Scientist: The target is an O-methyltransferase domain protein from Leptospira: MFFLDADKESYPNYYPLILKLLKPGGLLIADNVLWGGSVSDPSHQEPSTIGIRKFNELVYNDPLVDVSLVPIADGVSLVRKR

The starting binder is an antibody Fv: VH: DVKLVESGGGLVKPGGSLKLSCAASGFTSNDGYESWVRQTPEKRLEWVAIIKYDESQKYYSDSVKGRFTISRDNAKNTLYLQMSSLKSEDTAMYYCTRWTTDPETGELVNYWGQGTSVTVSS VL: DIQMTQSPASLSASVGETVTITCRASGNIYEKVAWYQQKQGKSPQLLVYNADTLLDGVPSRFSGSGSGTQYSLKINSLQPEDFGSYYCQHFDLRHNTFGGGTKLEIK

Co-folded model of the target and the binder:
């Protein structure tokens, strides 16, 4: 199990590395994936918001993981490696 | 054992339609993703479409969007590609491919069929 | 869309040599790279995914590497059965682009 709660602009760079460390069936818990609502508002172009958008895109489009978004606080993604 | 078999290819005129099938045997049909990938006469590989096993997600390459429809029949464990408004650039060998997990080990496995040929010419 | 530039387009090598095939992506693809082998008259077969993860049953003389925009497939101690074509692919649910391919011929 890995818990991701680091600099948001680097989340996309951490993702492939974490997947390498996970075993099949392993879980990644990513915190702050809604980022106070800024992720869904295209007017927000801060590096942290862009980083979280890219992370969410990578995870959601990854056919080799299962993903669930839990809408508590700033959002938590549960990512299970297949 | 696991096997994917494509069928339904053939010769068709521009503007025509064709439906491809990919019959699967030895799979469970409750996880993973299935795709169509084509190989042109120039030997380039081109992704065509992908579908989740439960049909909840379907995506298409820009070159086929609006003309091709991916689907499956869960009861027959069969993947389909409905092609319409066919163009000469759709001429290719069409492969089905499947990403799934081995239920015993939990490890990823990837399977390809042998392909079915589609020729679009006047 | 991301463009995948694969090189070389063709390669001749002797049995026992080590060869490297490269793919350059037009932007960061976050190691979402697969490598395929296609033998003459056969369908493609997956060798490597996520840049460096070898599929079960693939000989250990194959290895993938890279990050960012630069990725490679290496074949150590080339065997006669290794000749054929090789393709890289940027791979996710919505974005799929193959490299142009490398034809590997045994001298």
């Amino acid at each position: 199990m890995f818990f991701l709660d680091a600099d948001k602009e680097s989340y996309p760079n951490y993702y492939p590395l974490i997947l390498k460390l996970l075993k099949p069936g392993g879980l990644l818990i990513a915190d702050n994936v809604l980022w106070g609502g800024s992720v869904s508002d295209p007017s927000h172009q801060e590096p942290s918001t862009i980083g979280i958008r890219k992370f969410n895109e990578l995870v959601y489009n990854d056919p080799l993981v299962d993903v669930s978004l839990v809408p508590i606080a700033d959002g938590v993604s549960l990512v299970r490696k297949r | 054992d696991v096997k994917l078999v494509e069928s339904g290819g053939g010769l068709v005129k521009p503007g025509g339609s064709l439906k491809l099938s990919c019959a699967a045997s030895g799979f469970t049909s409750n996880d993973g993703y299935e795709s169509w990938v084509r190989q042109t006469p120039e030997k380039r590989l081109e992704w065509v479409a992908i579908i989740k096993y439960d049909e909840s997600q379907k995506y298409y390459s820009d070159s086929v969007k609006g003309r091709f429809t991916i689907s499956r029949d869960n009861a027959k464990n069969t993947l389909y590609l409905q092609m319409s408004s066919l163009k000469s650039e759709d001429t290719a060998m069409y492969y089905c491919t499947r990403w799934t997990t081995d239920p015993e080990t939990g490890e990823l496995v990837n399977y390809w069929g042998q392909g079915t040929s589609v020729t679009v010419s006047s | 869309d991301i463009q995948m530039t694969q090189s070389p387009a063709s390669l001749s090598a002797s049995v026992g040599e080590t060869v490297t095939i490269t793919c350059r992506a037009s932007g960061n693809i976050y190691e979402k790279v697969a490598w395929y082998q296609q033998k003459q008259g056969k369908s493609p077969q997956l060798l490597v995914y996520n840049a460096d993860t070898l599929l079960d049953g693939v000989p250990s003389r194959f290895s993938g590497s890279g990050s960012g925009t630069q990725y490679s497939l290496k074949i150590n101690s080339l065997q006669p059965e290794d000749f054929g074509s090789y393709y890289c692919q940027h791979f996710d649910l919505r974005h799929n682009t193959f490299g142009g391919g490398t034809k590997l011929e045994i001298k």

Where do they meet?

Colleague: Nothing here is measured; all structures and effects on binding are model predictions. Binder residues carry HC or LC, for heavy or light chain, and unprefixed residues are the target's, with each chain numbered sequentially.

The site spans helices and a neighboring loop. HC Tyr33 and LC Phe91 rest on Pro63, while HC Trp99, HC Leu108 and LC Tyr49 surround Leu64. CDR-L3 lines Asn61, and LC Tyr30 covers Pro12, Lys54 and Leu58. Salt bridges join LC Glu31 and LC Asp52 to Lys20, and LC Lys32 to Asp62.

Scientist: Should we avoid methionine in place of HC Thr100, asparagine in place of LC Asp92 and serine in place of LC Asn96?

Colleague: No, predicted binding improves greatly, and this becomes the reference we build on. Only LC position 92, in CDR-L3, steadily touches the target, meeting Asn61 before and after. Removing its charge may ease burial, but the three changes aren't separated.

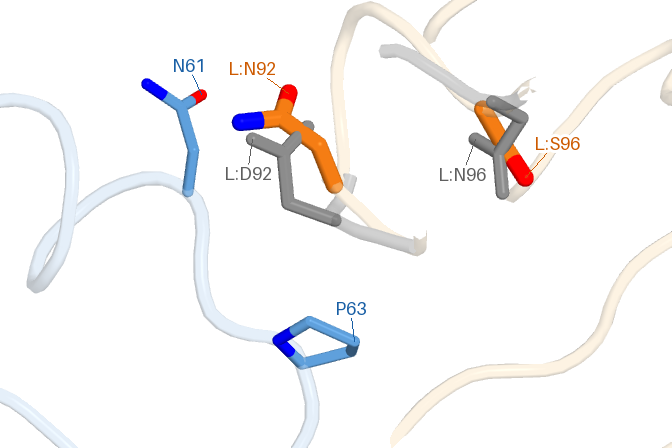
Asparagine in place of LC Asp92 and serine in place of LC Asn96, with old side chains gray, new ones orange, and target Asn61 and Pro63 blue. These views use one predicted model apiece and draw its polar contacts as dashes; the description keeps to bonds found in a majority of the models.

Scientist: Would a design with tyrosine in place of HC Asp31, threonine in place of HC Tyr33 and tyrosine in place of HC Trp99 beat the reference?

Colleague: Probably not; it would fall far short, with no reliable placement on the target. Shrinking the side chains against Pro63 and Leu64 may remove important nonpolar cover.

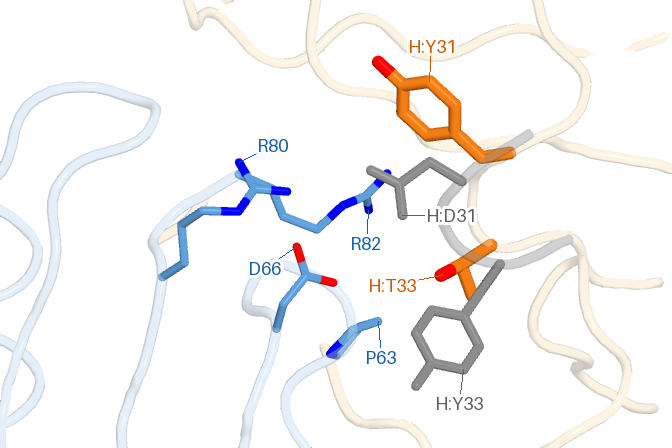
Threonine in place of HC Tyr33 and tyrosine in place of HC Asp31, overlaid on the reference pose near Pro63 and Arg82.

Scientist: Does phenylalanine in place of HC Leu108 tighten or loosen binding?

Colleague: It loosens it, the model predicts. This CDR-H3 position still contacts Leu64, and HC Asp31 gains a backbone hydrogen bond to Arg82, so the contacts don't explain the loss.

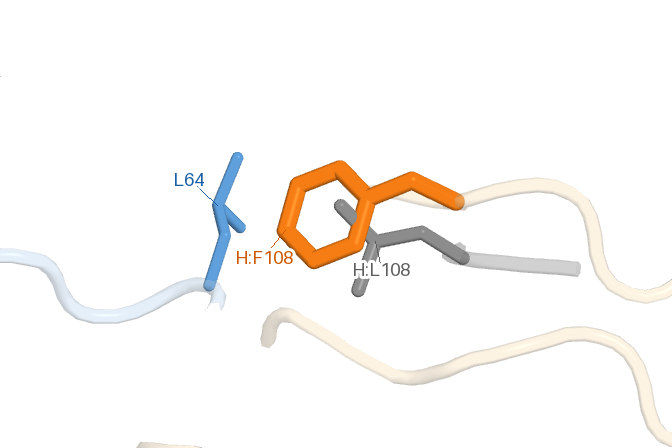
Phenylalanine in place of HC Leu108, beside Leu64.

Scientist: Should we avoid combining leucine in place of HC Gly106 and LC Asp52 with arginine in place of LC Tyr30 and LC Glu31?

Colleague: Yes, predicted binding drops sharply, and no dependable pose emerges. Both acidic partners of Lys20 disappear, along with the ring over Pro12 and Leu58. The arginines may also repel the target's lysines.

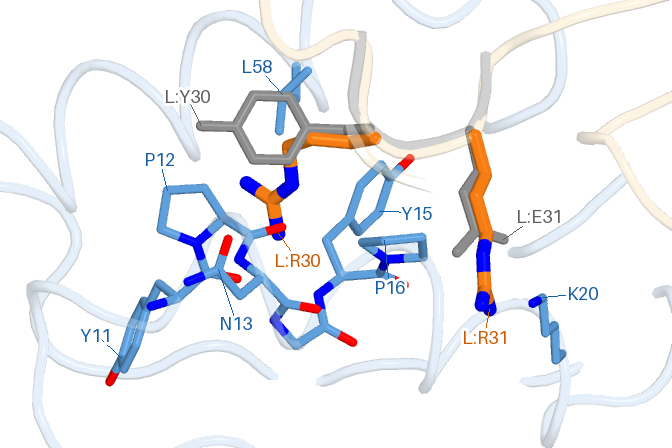
Arginine in place of LC Tyr30 and LC Glu31, overlaid on the reference pose near Pro12, Pro16 and Lys20.

Scientist: Assuming we built serine in place of HC Tyr33, with leucine in place of LC Tyr30 and LC Phe91, would that beat the reference?

Colleague: Probably not; it comes out far worse, and its position is uncertain. Three aromatic rings go at once, two from Pro63 and one from the helical surface, plausibly costing too much packing.

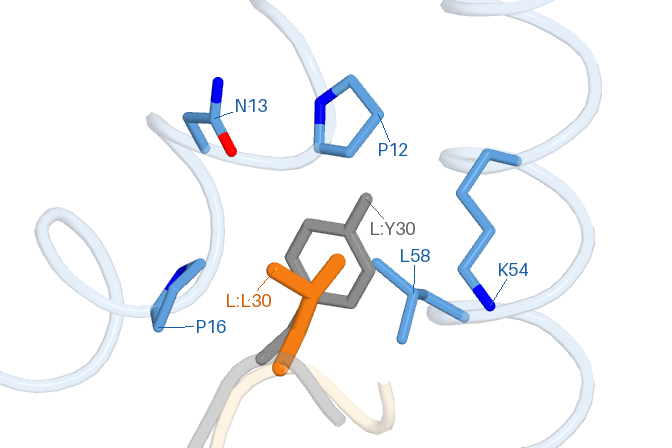
Leucine in place of LC Tyr30, with Pro12, Lys54 and Leu58.

Scientist: Is binding tighter or looser with only leucine in place of LC Phe91?

Colleague: Tighter, by prediction, making this the new reference. The leucine keeps Pro63 but gives up Leu64, while nearby LC Leu93 gains contact with Asp62. A smaller side chain may let CDR-L3 settle better. It also suggests that the previous loss involves the tyrosine changes.

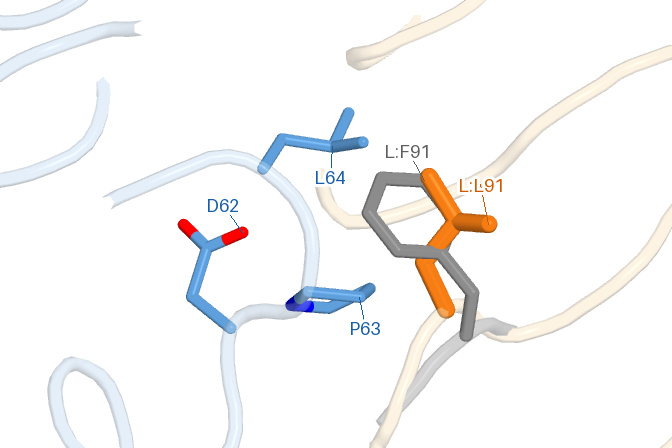
Leucine in place of LC Phe91, beside Asp62, Pro63 and Leu64.

Scientist: Should we avoid proline in place of HC Gly32, histidine in place of LC Tyr30, asparagine in place of LC Lys32 and arginine in place of LC Leu93?

Colleague: As a set, yes; computed binding falls steeply, with no trustworthy pose. The design removes the lysine paired with Asp62 and alters the residues lying against Leu58 and Pro63. Any of these could contribute.

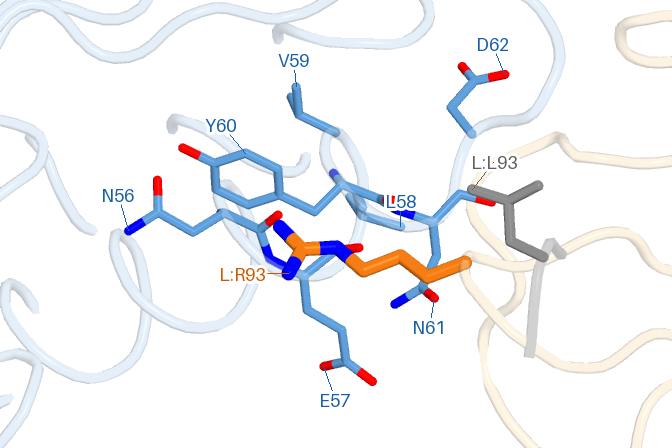
Arginine in place of LC Leu93, overlaid on the reference pose near Asn61 and Asp62.

Scientist: Would phenylalanine in place of HC Leu108, with valine in place of LC Leu91 and LC Arg94, outdo the reference?

Colleague: Probably not; it would trail badly. The first two positions keep their partners, but LC Val94 only grazes Asn61, which the arginine hydrogen bonds. That loss may add to the cost of the phenylalanine.

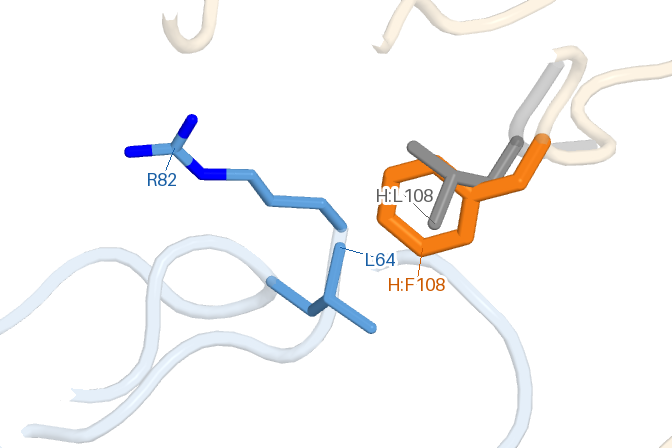
Phenylalanine in place of HC Leu108, with Leu64 and Arg82.

Scientist: Is binding tighter or looser with aspartate in place of HC Glu107, isoleucine in place of LC Leu93 and glycine in place of LC Arg94?

Colleague: Looser, in the prediction. Isoleucine preserves the leucine's contacts, but glycine lets go of Asn61, and LC Leu91 loses Pro63. Glycine's flexibility might unsettle CDR-L3.

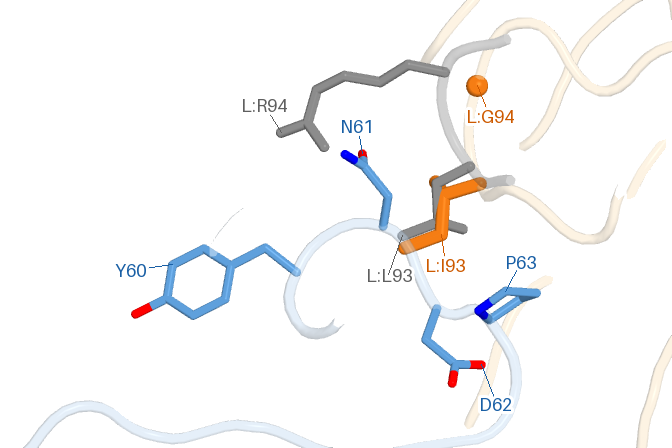
Isoleucine in place of LC Leu93 and glycine in place of LC Arg94, near Asn61 and Pro63.

Scientist: Should we avoid aspartate in place of HC Pro103, proline in place of HC Glu107, phenylalanine in place of LC Asn92 and asparagine in place of LC Arg94?

Colleague: Not necessarily; the predicted effect is neutral, and the reference stays. LC Phe92 reaches Glu57 as well as Asn61, and LC Asn94 makes a backbone hydrogen bond to Asn61. LC Leu91 loses Pro63, so gains and losses may cancel.

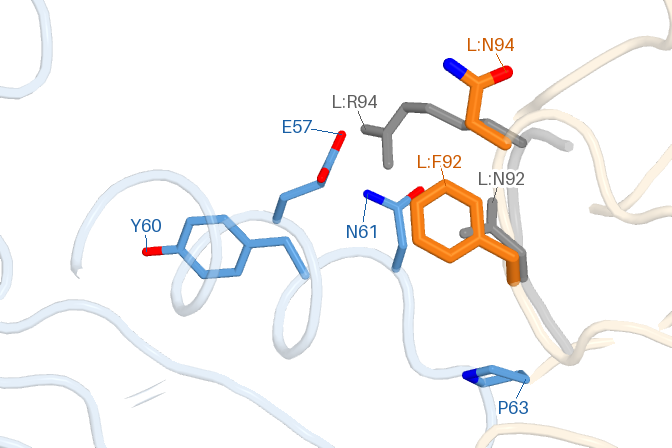
Phenylalanine in place of LC Asn92 and asparagine in place of LC Arg94, near Glu57 and Asn61.

Scientist: Would phenylalanine in place of HC Leu108, on its own, beat the present reference?

Colleague: Probably not; it falls short again. Both side chains contact Leu64 and Arg82. The rigid ring may fit these surroundings less well, though the contacts show no cause.

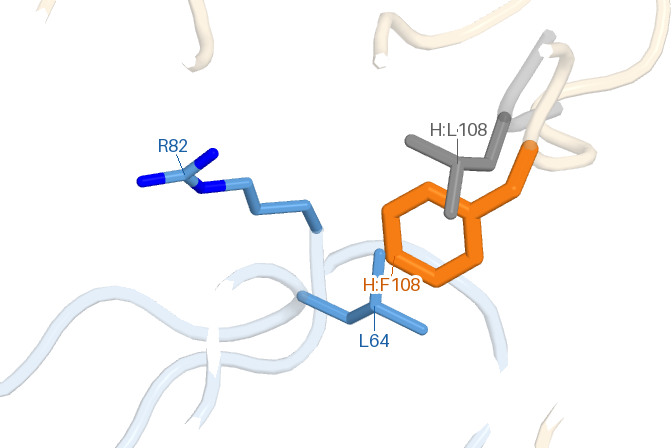
Phenylalanine in place of HC Leu108, next to Leu64 and Arg82.

Scientist: Does asparagine in place of HC Tyr33 tighten or loosen binding?

Colleague: Neither; it is expected to bind about as well and isn't kept. This CDR-H1 position trades packing against Pro63 for hydrogen bonds to Arg82 and the Pro63 backbone. HC Asp31 gains a backbone hydrogen bond to Arg82, while LC Arg94 loses packing against Asn61. Polar bonds can apparently compensate for the ring.

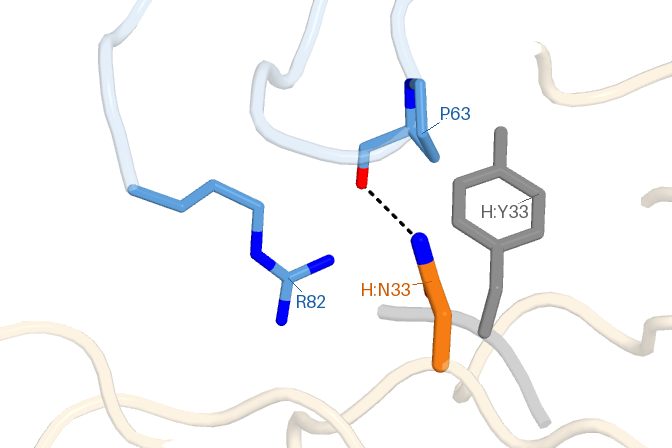
Asparagine in place of HC Tyr33, with Pro63 and Arg82.

Scientist: Should we avoid glutamate in place of HC Thr101, glutamine in place of LC Glu31 and arginine in place of LC Lys32?

Colleague: Yes, modelled binding drops. LC Arg32 keeps the Asp62 salt bridge, and HC Glu101 and HC Asp31 gain bridges to Arg80. However, LC Gln31 offers Lys20 only a hydrogen bond, and HC Asp31 approaches the similarly charged Asp66. The lost charge pair and new repulsion may outweigh the gains.

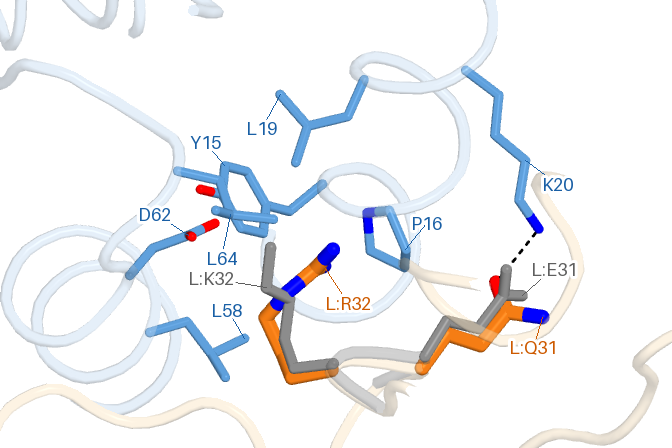
Arginine in place of LC Lys32 and glutamine in place of LC Glu31, near Tyr15, Lys20 and Asp62.

Scientist: Suppose we built methionine in place of HC Glu34, arginine in place of HC Gln57, leucine in place of LC Val33 and glutamate in place of LC Leu55. Would that beat the reference?

Colleague: Probably not; they'd be even, so the reference holds. Of the four, only HC Arg57, in CDR-H2, gains a steady contact, hydrogen bonding to the Tyr60 backbone. HC Trp99 adds a backbone hydrogen bond to Arg82, but HC Tyr33 loses Pro63, perhaps offsetting both.

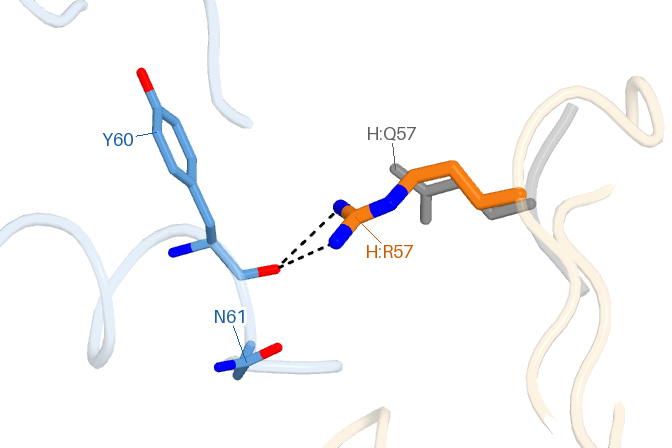
Arginine in place of HC Gln57, beside Tyr60 and Asn61.

Scientist: Is binding tighter or looser with phenylalanine in place of LC Leu93?

Colleague: Far looser, the model predicts. The backbone hydrogen bond with Asn61 survives, but the Asp62 contact goes, as does LC Arg94's packing against Asn61. The ring seems too bulky for this part of CDR-L3.

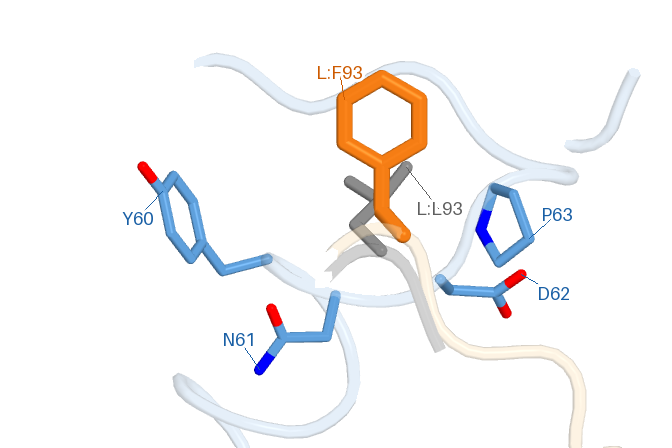
Phenylalanine in place of LC Leu93, with Asn61, Asp62 and Pro63.

Scientist: Should tyrosine in place of HC Asp31 be avoided?

Colleague: Yes, predicted binding weakens. In the current reference, this CDR-H1 aspartate forms a salt bridge with Arg82. Tyrosine makes only a backbone hydrogen bond there, suggesting that the charge matters.

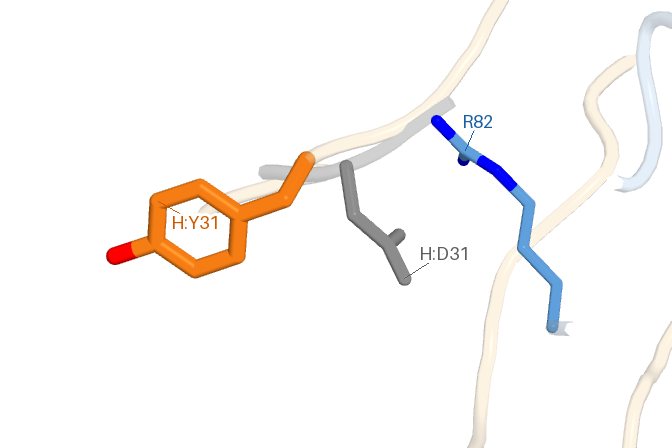
Tyrosine in place of HC Asp31, beside Arg82.

Scientist: Would aspartate in place of HC Gly32, methionine in place of HC Glu107 and tyrosine in place of both HC Trp99 and HC Leu108 beat the reference?

Colleague: Probably not; it fares far worse and cannot be placed with confidence. Two nonpolar CDR-H3 partners of Leu64 change shape and acquire hydroxyls, which may spoil that packing, though neither change is isolated.

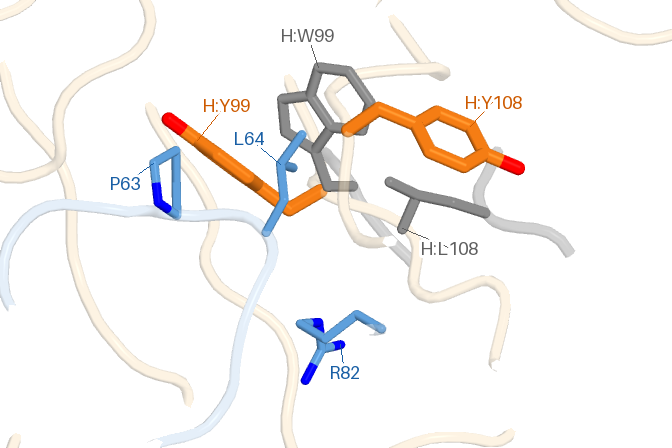
Tyrosine in place of HC Leu108 and HC Trp99, overlaid on the reference pose near Pro63, Leu64 and Arg82.

Scientist: Is binding tighter or looser with arginine in place of HC Gln57 and LC Tyr49, aspartate in place of HC Pro103 and phenylalanine in place of HC Leu108?

Colleague: Tighter, by prediction, so this becomes the reference. HC Arg57 lies against Tyr60 and hydrogen bonds to its backbone, while HC Thr101 gains a hydrogen bond to Arg82. HC Phe108 and the framework's LC Arg49 retain Leu64, and HC Asp103 has no stable contact. No single change earns the credit: the phenylalanine is unfavorable alone, and HC Arg57 and HC Asp103 each appear in a neutral design. The combination may matter, or LC Arg49 may help in ways the contacts don't show.

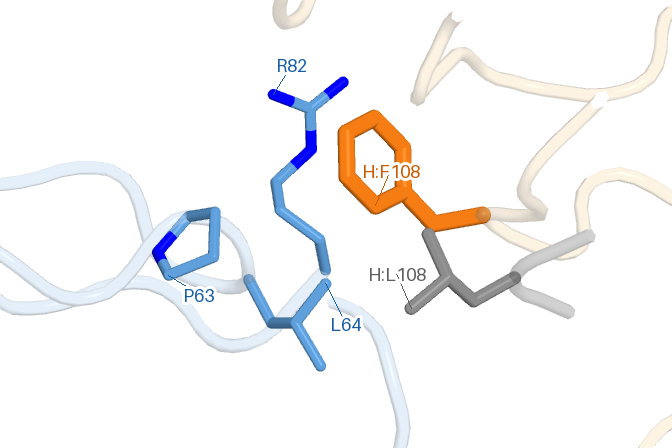
Phenylalanine in place of HC Leu108, with Pro63, Leu64 and Arg82.

Scientist: Which design is best overall?

Colleague: That one, which has a confidently modelled interface and is predicted to bind far better than the start: VH: DVKLVESGGGLVKPGGSLKLSCAASGFTSNDGYESWVRQTPEKRLEWVAIIKYDESRKYYSDSVKGRFTISRDNAKNTLYLQMSSLKSEDTAMYYCTRWMTDDETGEFVNYWGQGTSVTVSS VL: DIQMTQSPASLSASVGETVTITCRASGNIYEKVAWYQQKQGKSPQLLVRNADTLLDGVPSRFSGSGSGTQYSLKINSLQPEDFGSYYCQHLNLRHSTFGGGTKLEIK

It carries HC Arg57, HC Met100, HC Asp103 and HC Phe108, with LC Arg49, LC Leu91, LC Asn92 and LC Ser96.

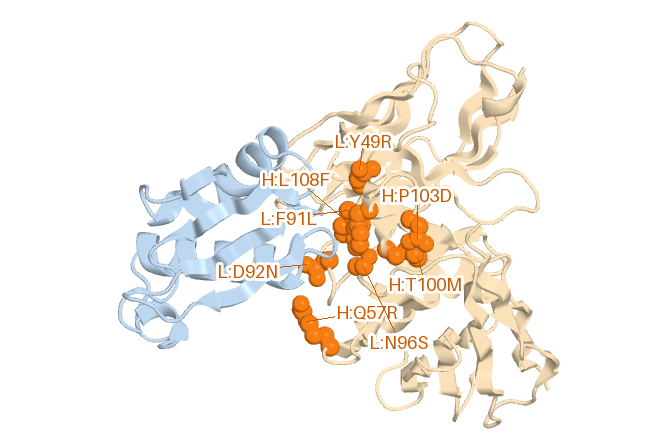
The final complex, with the target pale blue, the binder pale orange and side chains that differ from the start as orange spheres.

Scientist: What does this target want from a binder?

Colleague: The predictions favor a close fit from Asn61 to Leu64. In CDR-L3, that means leucine at LC positions 91 and 93, and apparently an uncharged LC position 92 and a hydrogen bond to Asn61 from LC position 94. They favor keeping HC Trp99 against Leu64 and LC Tyr30 on the helices, although that evidence comes from combined changes. HC position 33 can meet Pro63 with either a ring or a hydrogen bonding amide.

Around that center, they favor complementary charges: LC Glu31 and LC Asp52 for Lys20, LC Lys32 for Asp62, and HC Asp31 for Arg82. They argue against phenylalanine at LC position 93, phenylalanine as a lone change at HC position 108, stripping several aromatic rings together, and removing the acids that face Lys20 or Arg82.